An arginine juts from a helix of the small ribosomal subunit protein bS20 of a Clostridiales bacterium, on a surface rich in positive charge. This protein is the target, and the binder is a nanobody. All structures and binding outcomes here come from computer prediction, not from laboratory measurement.

Target sequence: MPNIVSAKKRVQVAKIKTLRNNMIRSSYKSAIRKFEEALLTKDLNLVETNFKNAISKIDKAKSKGVLKANTAARKKATLARKLNNNAK

Starting nanobody: QVQLVESGGGSVQAGGSLRLSCAASGSTSSIYAMGWFRQAPGKEREGVAALSTRSGSTYYANSVKGRFTVSLDNAKNTVYLQMNSLKPEDTALYYCAASDYGGDFFEYEDDVDYWGQGTQVTVSA

Predicted structure:
């Protein structure tokens, strides 16, 4: 029954990768939400801190293959535009 | 997960009005943006109207400004699209859309996390 054991291991590996990718997606989405909520405050330090964290999480998602390069670049450009609009 | 259900589509003559509704159910506390996209036959899907559930900011395509109004009933988790002064070029399949984090939701579909199945709007000359 070696093939049954090999199939079970491949299913387990696929499940672990799916969970990892979902956690990476949740992480950059949460960081983006926190940045966008900070923009509704007057706390410029919080805005900058959360901006840097969101950039970091987007870059991690790109490096792990969860986001394609073009998508990651566009998401970072959106955050940068929102930051620049807030600096007025 | 979030499920989106549209209603209110139909056929009207040019100059008429329709009101679309989209009810959200499931994990709705995570929704940061809701809105409407449309796709005419042979055309790409385009943003029509959207709002941020956090700031209340609204966004409209230039072709619908002054004619369409997007609004939200937070208690019912329902977004509406009031469509006035309808024109034949408004004929399309209208999709409700929602996003877990906002982003550039109105401009880019890759920031949309949930789609409805669509409701047809047909405007005859």
């Amino acid at each position: 029954m070696p093939n049954i054991v090999s199939a079970k291991k491949r299913v387990q590996v696929a499940k672990i990768k799916t969970l990892r990718n979902n956690m990476i997606r949740s992480s950059y989405k949460s960081a983006i939400r926190k940045f966008e909520e900070a923009l509704l405050t007057k706390d410029l330090n919080l805005v900058e801190t959360n901006f840097k964290n969101a950039i970091s999480k987007i870059d991690k998602a790109k490096s792990k293959g969860v986001l394609k390069a073009n998508t990651a670049a566009r998401k970072k450009a959106t955050l940068a535009r929102k930051l620049n609009n807030n600096a007025k | 997960q979030v499920q989106l259900v549209e209603s209110g589509g139909g056929s009207v003559q040019a100059g008429g009005s329709l009101r679309l509704s989209c009810a959200a159910s499931g994990s709705t506390s995570s929704i940061y943006a809701m809105g409407w996209f449309r796709q005419a036959p042979g055309k790409e899907r385009e943003g029509v109207a959207a709002l941020s559930t956090r700031s209340g900011s609204t966004y409209y395509a230039n072709s619908v400004k002054g004619r369409f109004t997007v609004s939200l009933d937070n208690a019912k988790n329902t977004v509406y699209l009031q469509m006035n002064s309808l024109k034949p070029e408004d004929t399309a399949l209208y999709y409700c859309a929602a996003s877990d984090y906002g982003g550039d939701f109105f401009e880019y579909e890759d920031d949309v996390d949930y789609w409805g199945q669509g409701t047809q709007v047909t405007v005859s000359a």

Residues are numbered sequentially along each chain, not by an antibody scheme. The nanobody starts out gripping mainly with its third binding loop, CDR3, helped by Tyr32 in CDR1. Every mutation is in the nanobody, and each mutant is compared with the parent, the best design so far.

## Position 52

What does changing serine 52 to asparagine do?

Result: Computed binding goes down, and the parent stays. Ser52, in CDR2, has no lasting contact with the target, and the mutant cannot be placed with confidence. No lost contact explains the drop.

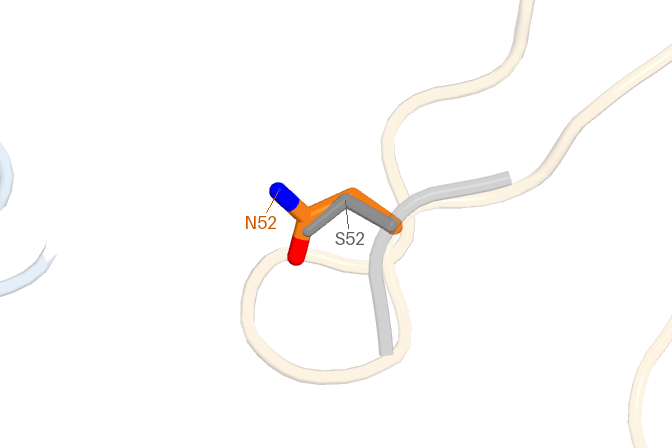
Serine 52 to asparagine, laid onto the parent's pose, with no target residue near enough to draw; close-ups show old side chains gray, new ones orange and target residues blue. Throughout, dashed lines are the polar contacts of just the one model drawn; a bond that most other predictions lack is treated as absent in the text.

## Position 111

What happens on mutating aspartate 111 to glycine?

Result: Predicted binding is about the same, so the parent is kept. Asp111 in CDR3 forms salt bridges with the target's Arg74 and Lys75, which glycine cannot do. They may be dispensable, but the mutant's pose is too uncertain to settle that.

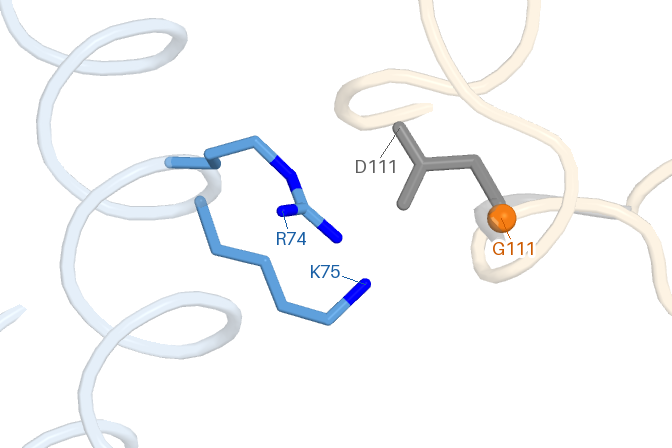
Aspartate 111 to glycine, with target Arg74 and Lys75.

## Positions 101 and 111

How does the design respond to tyrosine 101 to glutamine plus aspartate 111 to glutamate?

Result: Predicted binding is weaker, and the mutant is dropped. Tyr101 in CDR3 lies against the target's Lys29, Ile32 and Arg33 and hydrogen-bonds to Lys75. Glutamine lacks its broad ring, while glutamate pushes the charge at 111 farther out. No reliable pose emerges, and either mutation could be responsible.

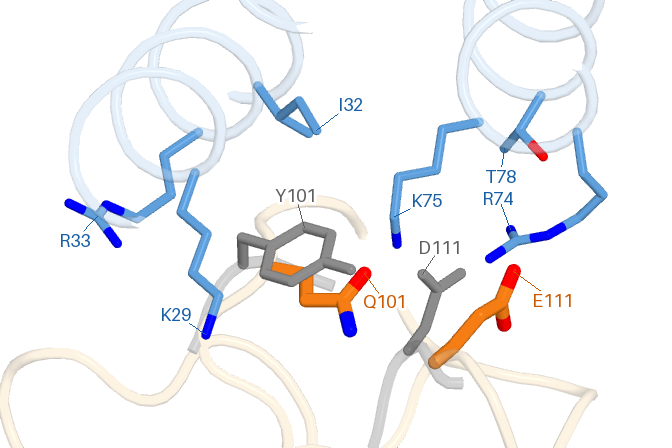
Tyrosine 101 to glutamine and aspartate 111 to glutamate on the parent's pose, with target Lys29, Ile32, Arg33, Arg74, Lys75 and Thr78.

## Position 107

What follows from a charge reversal in CDR3, glutamate 107 to lysine?

Result: Computed binding goes up, and this mutant becomes the parent. Neither side chain holds a contact with the target, but the binder's Asp104 gains a hydrogen bond to target Thr78. The effect is probably indirect, perhaps through the shape of the loop.

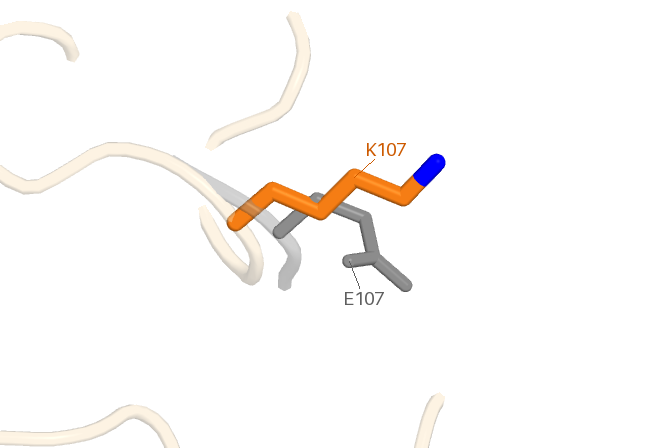
Glutamate 107 to lysine, with no target residue near enough to draw.

## Position 110

What is the effect of aspartate 110 to asparagine?

Result: The mutation is predicted to diminish binding greatly and is discarded. Asp110 in CDR3 hydrogen-bonds to the target's Thr71 and forms a salt bridge with Arg74; the mutant's placement is uncertain. Asparagine has nearly the same shape but is neutral, which suggests that the negative charge matters.

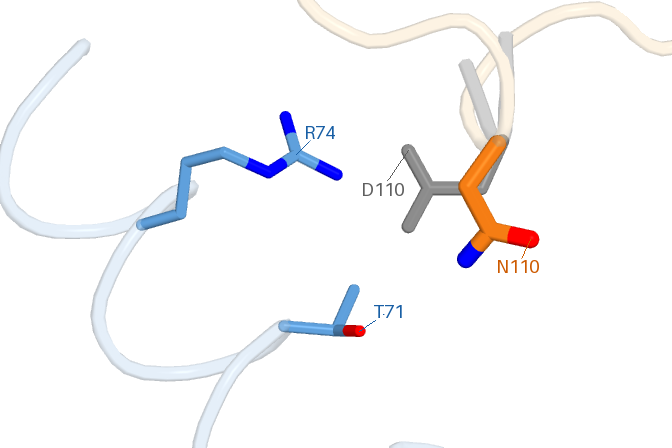
Aspartate 110 to asparagine on the parent's pose, with target Thr71 and Arg74.

## Positions 108 and 111

What about tyrosine 108 to phenylalanine together with aspartate 111 to histidine?

Result: Predicted binding is much weaker, and the parent stands. Tyr108 in CDR3 rests on the target's Arg74, and phenylalanine keeps the ring without the hydroxyl. Histidine replaces the acid facing Arg74 and Lys75 with a bulkier, mostly neutral group. The pose is unreliable, and the two effects cannot be separated.

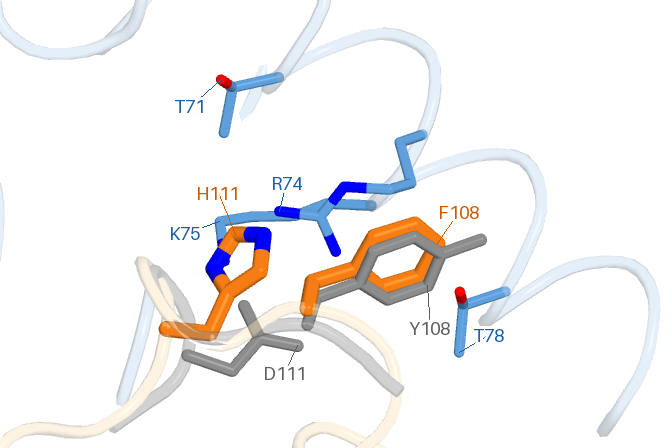
Tyrosine 108 to phenylalanine and aspartate 111 to histidine on the parent's pose, with target Thr71, Arg74, Lys75 and Thr78.

## Positions 101, 108 and 111

What comes of combining tyrosine 101 to tryptophan, tyrosine 108 to isoleucine and aspartate 111 to glutamate?

Result: Computed binding goes down sharply, so none is kept. Tryptophan may crowd the space by the target's Ile32, isoleucine offers Arg74 no flat face, and glutamate may shift the salt bridges. Without a trustworthy pose, these remain possibilities.

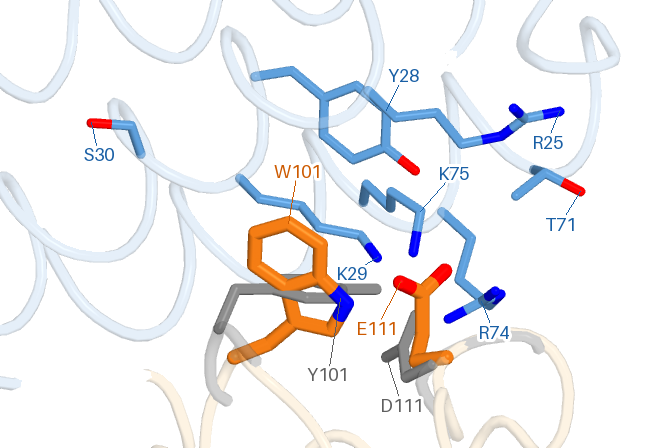
Tyrosine 101 to tryptophan and aspartate 111 to glutamate on the parent's pose, with target Arg25, Tyr28, Lys29, Ser30, Thr71, Arg74 and Lys75.

## Position 101

How does tyrosine 101 to glutamine fare alone?

Result: It is predicted to diminish binding severely, and Tyr101 stays. The mutant finds no convincing pose. Glutamine can still hydrogen-bond, so the likely loss is the ring's fit against target Ile32 and the hydrocarbon stems of Lys29 and Arg33, or its reach to Lys75.

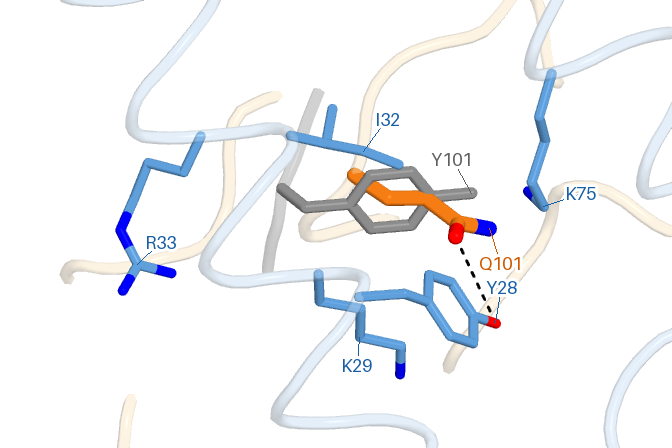
Tyrosine 101 to glutamine, with target Tyr28, Lys29, Ile32, Arg33 and Lys75.

## Positions 101 and 108

What if tyrosine 101 to arginine is paired with tyrosine 108 to histidine?

Result: Predicted binding is far weaker, and the pair is set aside. The pose is again uncertain. Arginine would bring positive charge among the target's Lys29, Arg33 and Lys75, a plausible source of repulsion, though the smaller ring beside Arg74 could also contribute.

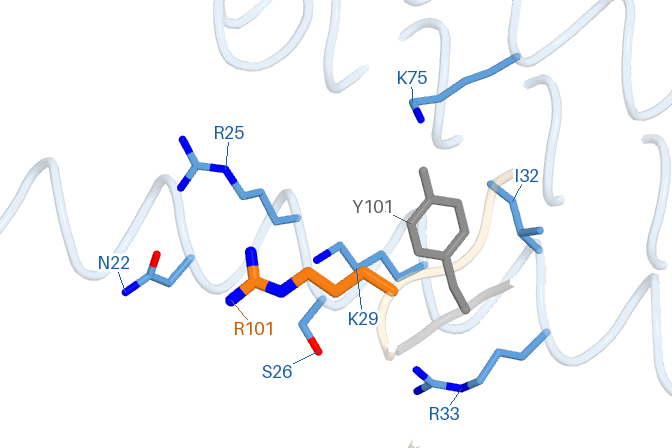
Tyrosine 101 to arginine on the parent's pose, with target Asn22, Arg25, Ser26, Lys29, Ile32, Arg33 and Lys75.

## Positions 102 and 113

What do glycine 102 to leucine and aspartate 113 to glutamate do together in CDR3?

Result: The pair is predicted to boost binding and is carried forward. Gly102 only grazes the target's Glu36, whereas Leu102 hydrogen-bonds to it through the backbone, perhaps because the loop is less flexible. Glu113 keeps the salt bridge to target Lys29 and also leans against it.

Elsewhere, the binder's Tyr32 settles against Glu36 but loses its hydrogen bond to Glu37. The binder's Asp104 loses its bond to Thr78, and Asp111 its salt bridge to Arg74. Neither mutation can be credited alone.

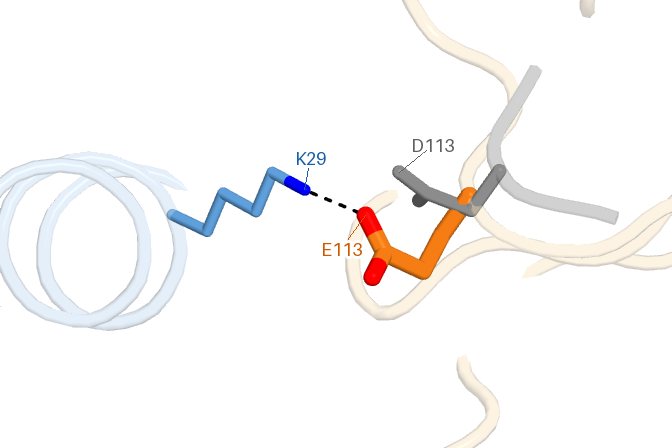
Aspartate 113 to glutamate, with target Lys29.

## Position 102

What does leucine 102 to valine change?

Result: Computed binding holds roughly level, and Leu102 stays. Valine keeps the backbone hydrogen bond to target Glu36, which fits a role that depends little on side-chain length. The binder's Tyr32 trades its packing on Glu36 for a hydrogen bond to Glu37.

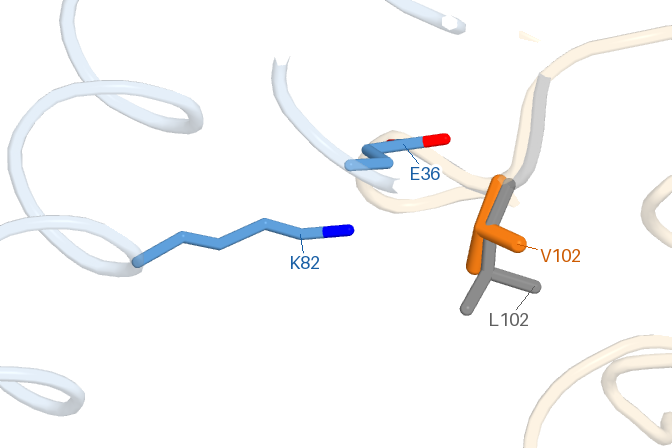
Leucine 102 to valine, with target Glu36 and Lys82.

## Positions 55 and 104

How do serine 55 to glycine and aspartate 104 to arginine fare?

Result: Computed binding goes down, and the parent is retained. In CDR2, glycine gives up Ser55's faint touch on the target's Leu40. In CDR3, Arg104 lies against target Thr78 but replaces a salt bridge to Arg81 with a close approach of like charges. Repulsion is the likelier cause, though it is not tested alone.

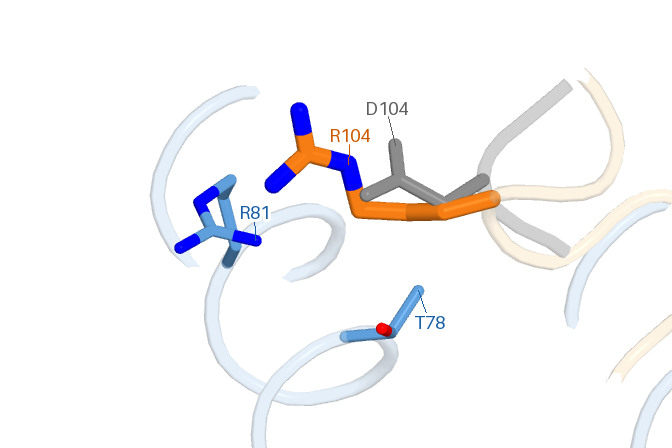
Aspartate 104 to arginine, with target Thr78 and Arg81.

## Positions 54 and 108

What happens with arginine 54 to lysine and tyrosine 108 to histidine?

Result: Predicted binding is stronger, giving a new parent. Arg54 in CDR2 merely brushes the target's Glu37 and Leu40, while Lys54 nestles against Leu40, presumably through its hydrocarbon stem. His108 rests on target Arg74 as tyrosine does. The new contact points to lysine, but does not prove its role.

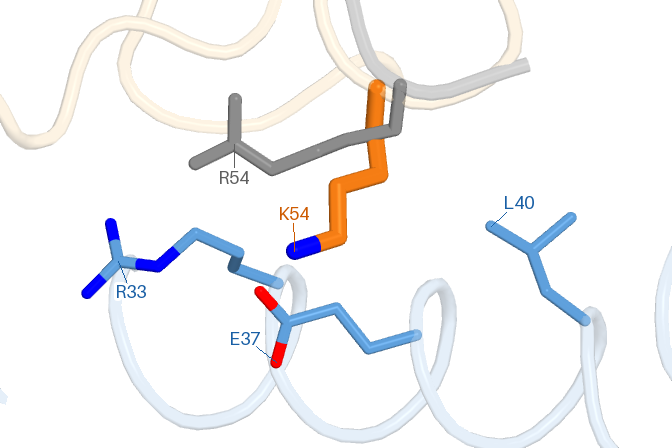
Arginine 54 to lysine, with target Arg33, Glu37 and Leu40.

## Positions 52, 106 and 108

What is the joint effect of serine 52 to asparagine, phenylalanine 106 to leucine and histidine 108 to tyrosine?

Result: Computed binding goes up, and all three pass into the parent. Positions 52 and 106 make no persistent target contact before or after, and either ring at 108 lies on Arg74. The binder's Ser55 now sits against target Leu40. These contacts do not reveal which mutation helps. Asn52 alone lowered predicted binding earlier, so it may depend on context or simply be carried along.

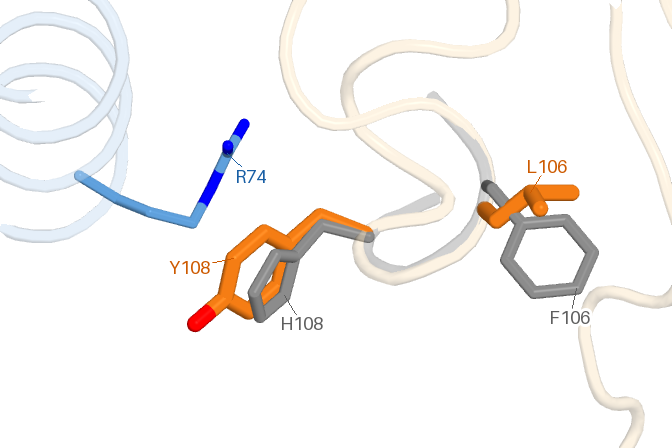
Histidine 108 to tyrosine and phenylalanine 106 to leucine, with target Arg74.

## Positions 103 and 104

How does the loop respond to glycine 103 to phenylalanine with aspartate 104 to serine?

Result: Predicted binding is much weaker, and both are rejected. Gly103 hydrogen-bonds through its backbone to the target's Glu36 and Lys82, where a large ring may not fit. Serine also lacks the charge that pairs with target Arg81. The mutant has no dependable pose, and either change could explain it.

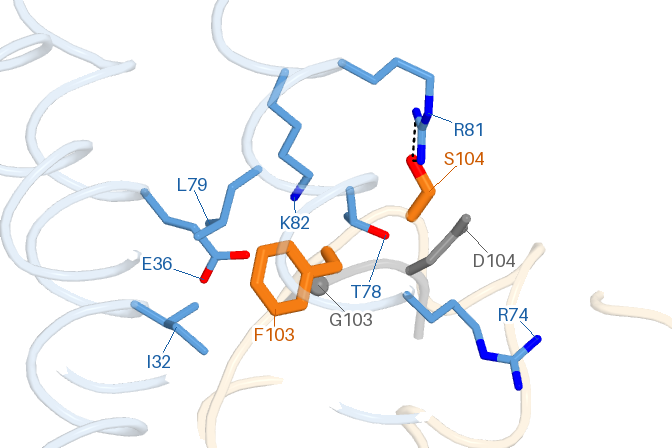
Glycine 103 to phenylalanine and aspartate 104 to serine, with target Ile32, Glu36, Arg74, Thr78, Leu79, Arg81 and Lys82.

## Position 113

What does glutamate 113 to aspartate do?

Result: This reversal is predicted to boost binding, and it joins the parent. Both acids lie against target Lys29 and form a salt bridge with it, so the contacts leave the gain unexplained. It hints that Leu102 drove the earlier joint improvement, although the background has since changed.

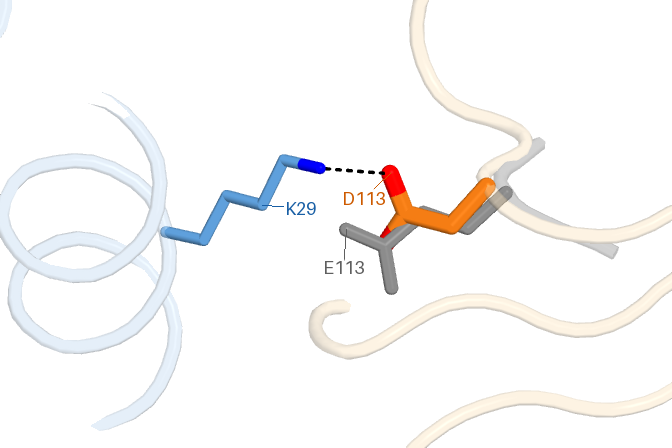
Glutamate 113 to aspartate, with target Lys29.

## Position 55

What comes of serine 55 to isoleucine?

Result: Predicted binding is essentially unchanged, and Ser55 remains. Both side chains touch the target's Leu40. Isoleucine is the more natural hydrophobic partner, but this contact may be too peripheral to reward it.

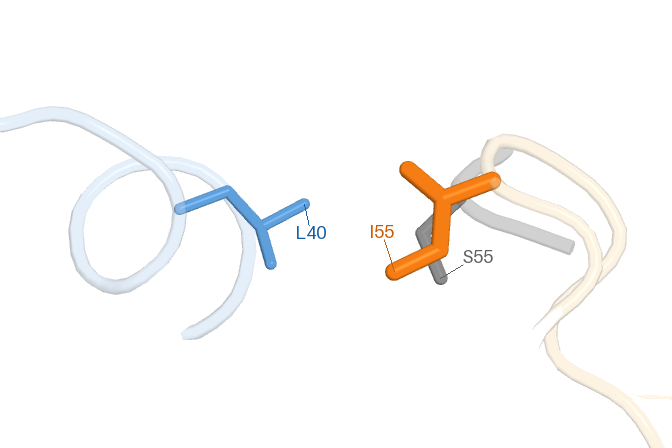
Serine 55 to isoleucine, with target Leu40.

## Position 103

What is the effect of glycine 103 to arginine?

Result: Computed binding goes down steeply, and the parent is kept. No credible pose replaces the one in which Gly103 bonds to target Glu36 and Lys82. Arginine and phenylalanine differ in chemistry but share bulk, suggesting that this position lacks room or needs a backbone shape suited to glycine.

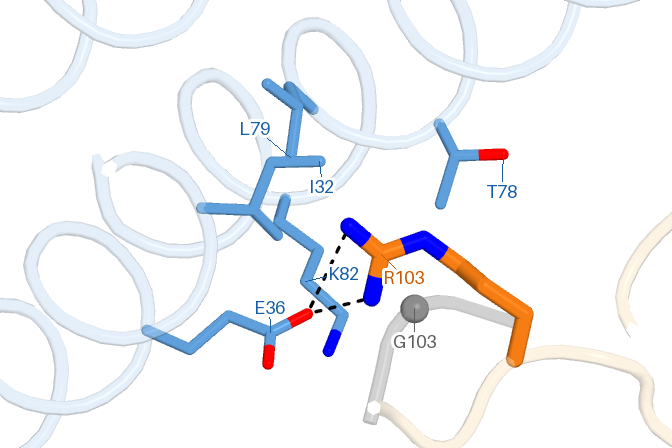
Glycine 103 to arginine, with target Ile32, Glu36, Thr78, Leu79 and Lys82.

## What the target wants

The best design is the mutant that restores Asp113. It differs from the start by Asn52, Lys54, Leu102, Leu106 and Lys107. Its predicted binding is far stronger, and its interface is modelled with confidence.

Final nanobody: QVQLVESGGGSVQAGGSLRLSCAASGSTSSIYAMGWFRQAPGKEREGVAALNTKSGSTYYANSVKGRFTVSLDNAKNTVYLQMNSLKPEDTALYYCAASDYLGDFLKYEDDVDYWGQGTQVTVSA

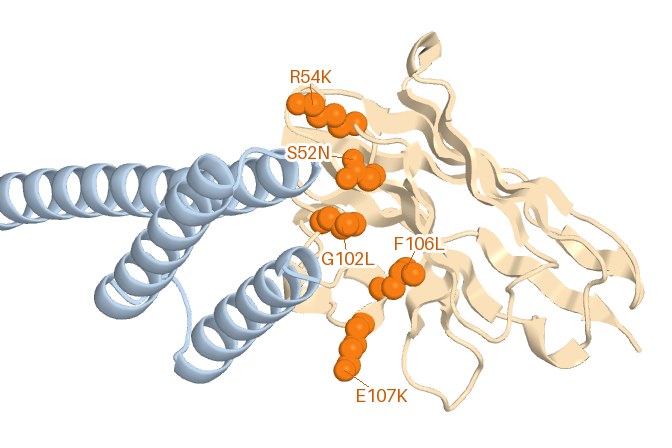
The final complex, with the target pale blue, the binder pale orange and side chains that differ from the start as orange spheres.

The predictions favor a CDR3 that meets the target's basic residues with acids: Asp110 at Arg74, Asp104 at Arg81 and Asp113 at Lys29. Asp111 pairs with Arg74 and Lys75, but the need for it is less certain. They also favor Tyr101 against the target's Lys29, Ile32 and Arg33, and a ring at 108, tyrosine or histidine, on Arg74.

Backbone hydrogen bonds join binder positions 100, 102 and 103 to the target's Arg33, Glu36 and Lys82. Leucine or valine suits 102, while 103 appears to need glycine. Outside CDR3, the binder's Tyr32 covers Arg33, Glu36 and Glu37, Lys54 now forms a salt bridge with Glu37, and serine suffices at 55 beside Leu40.

The predictions argue against replacing Tyr101, neutralizing Asp110, adding bulk at 103 and, more tentatively, putting positive charge at 104.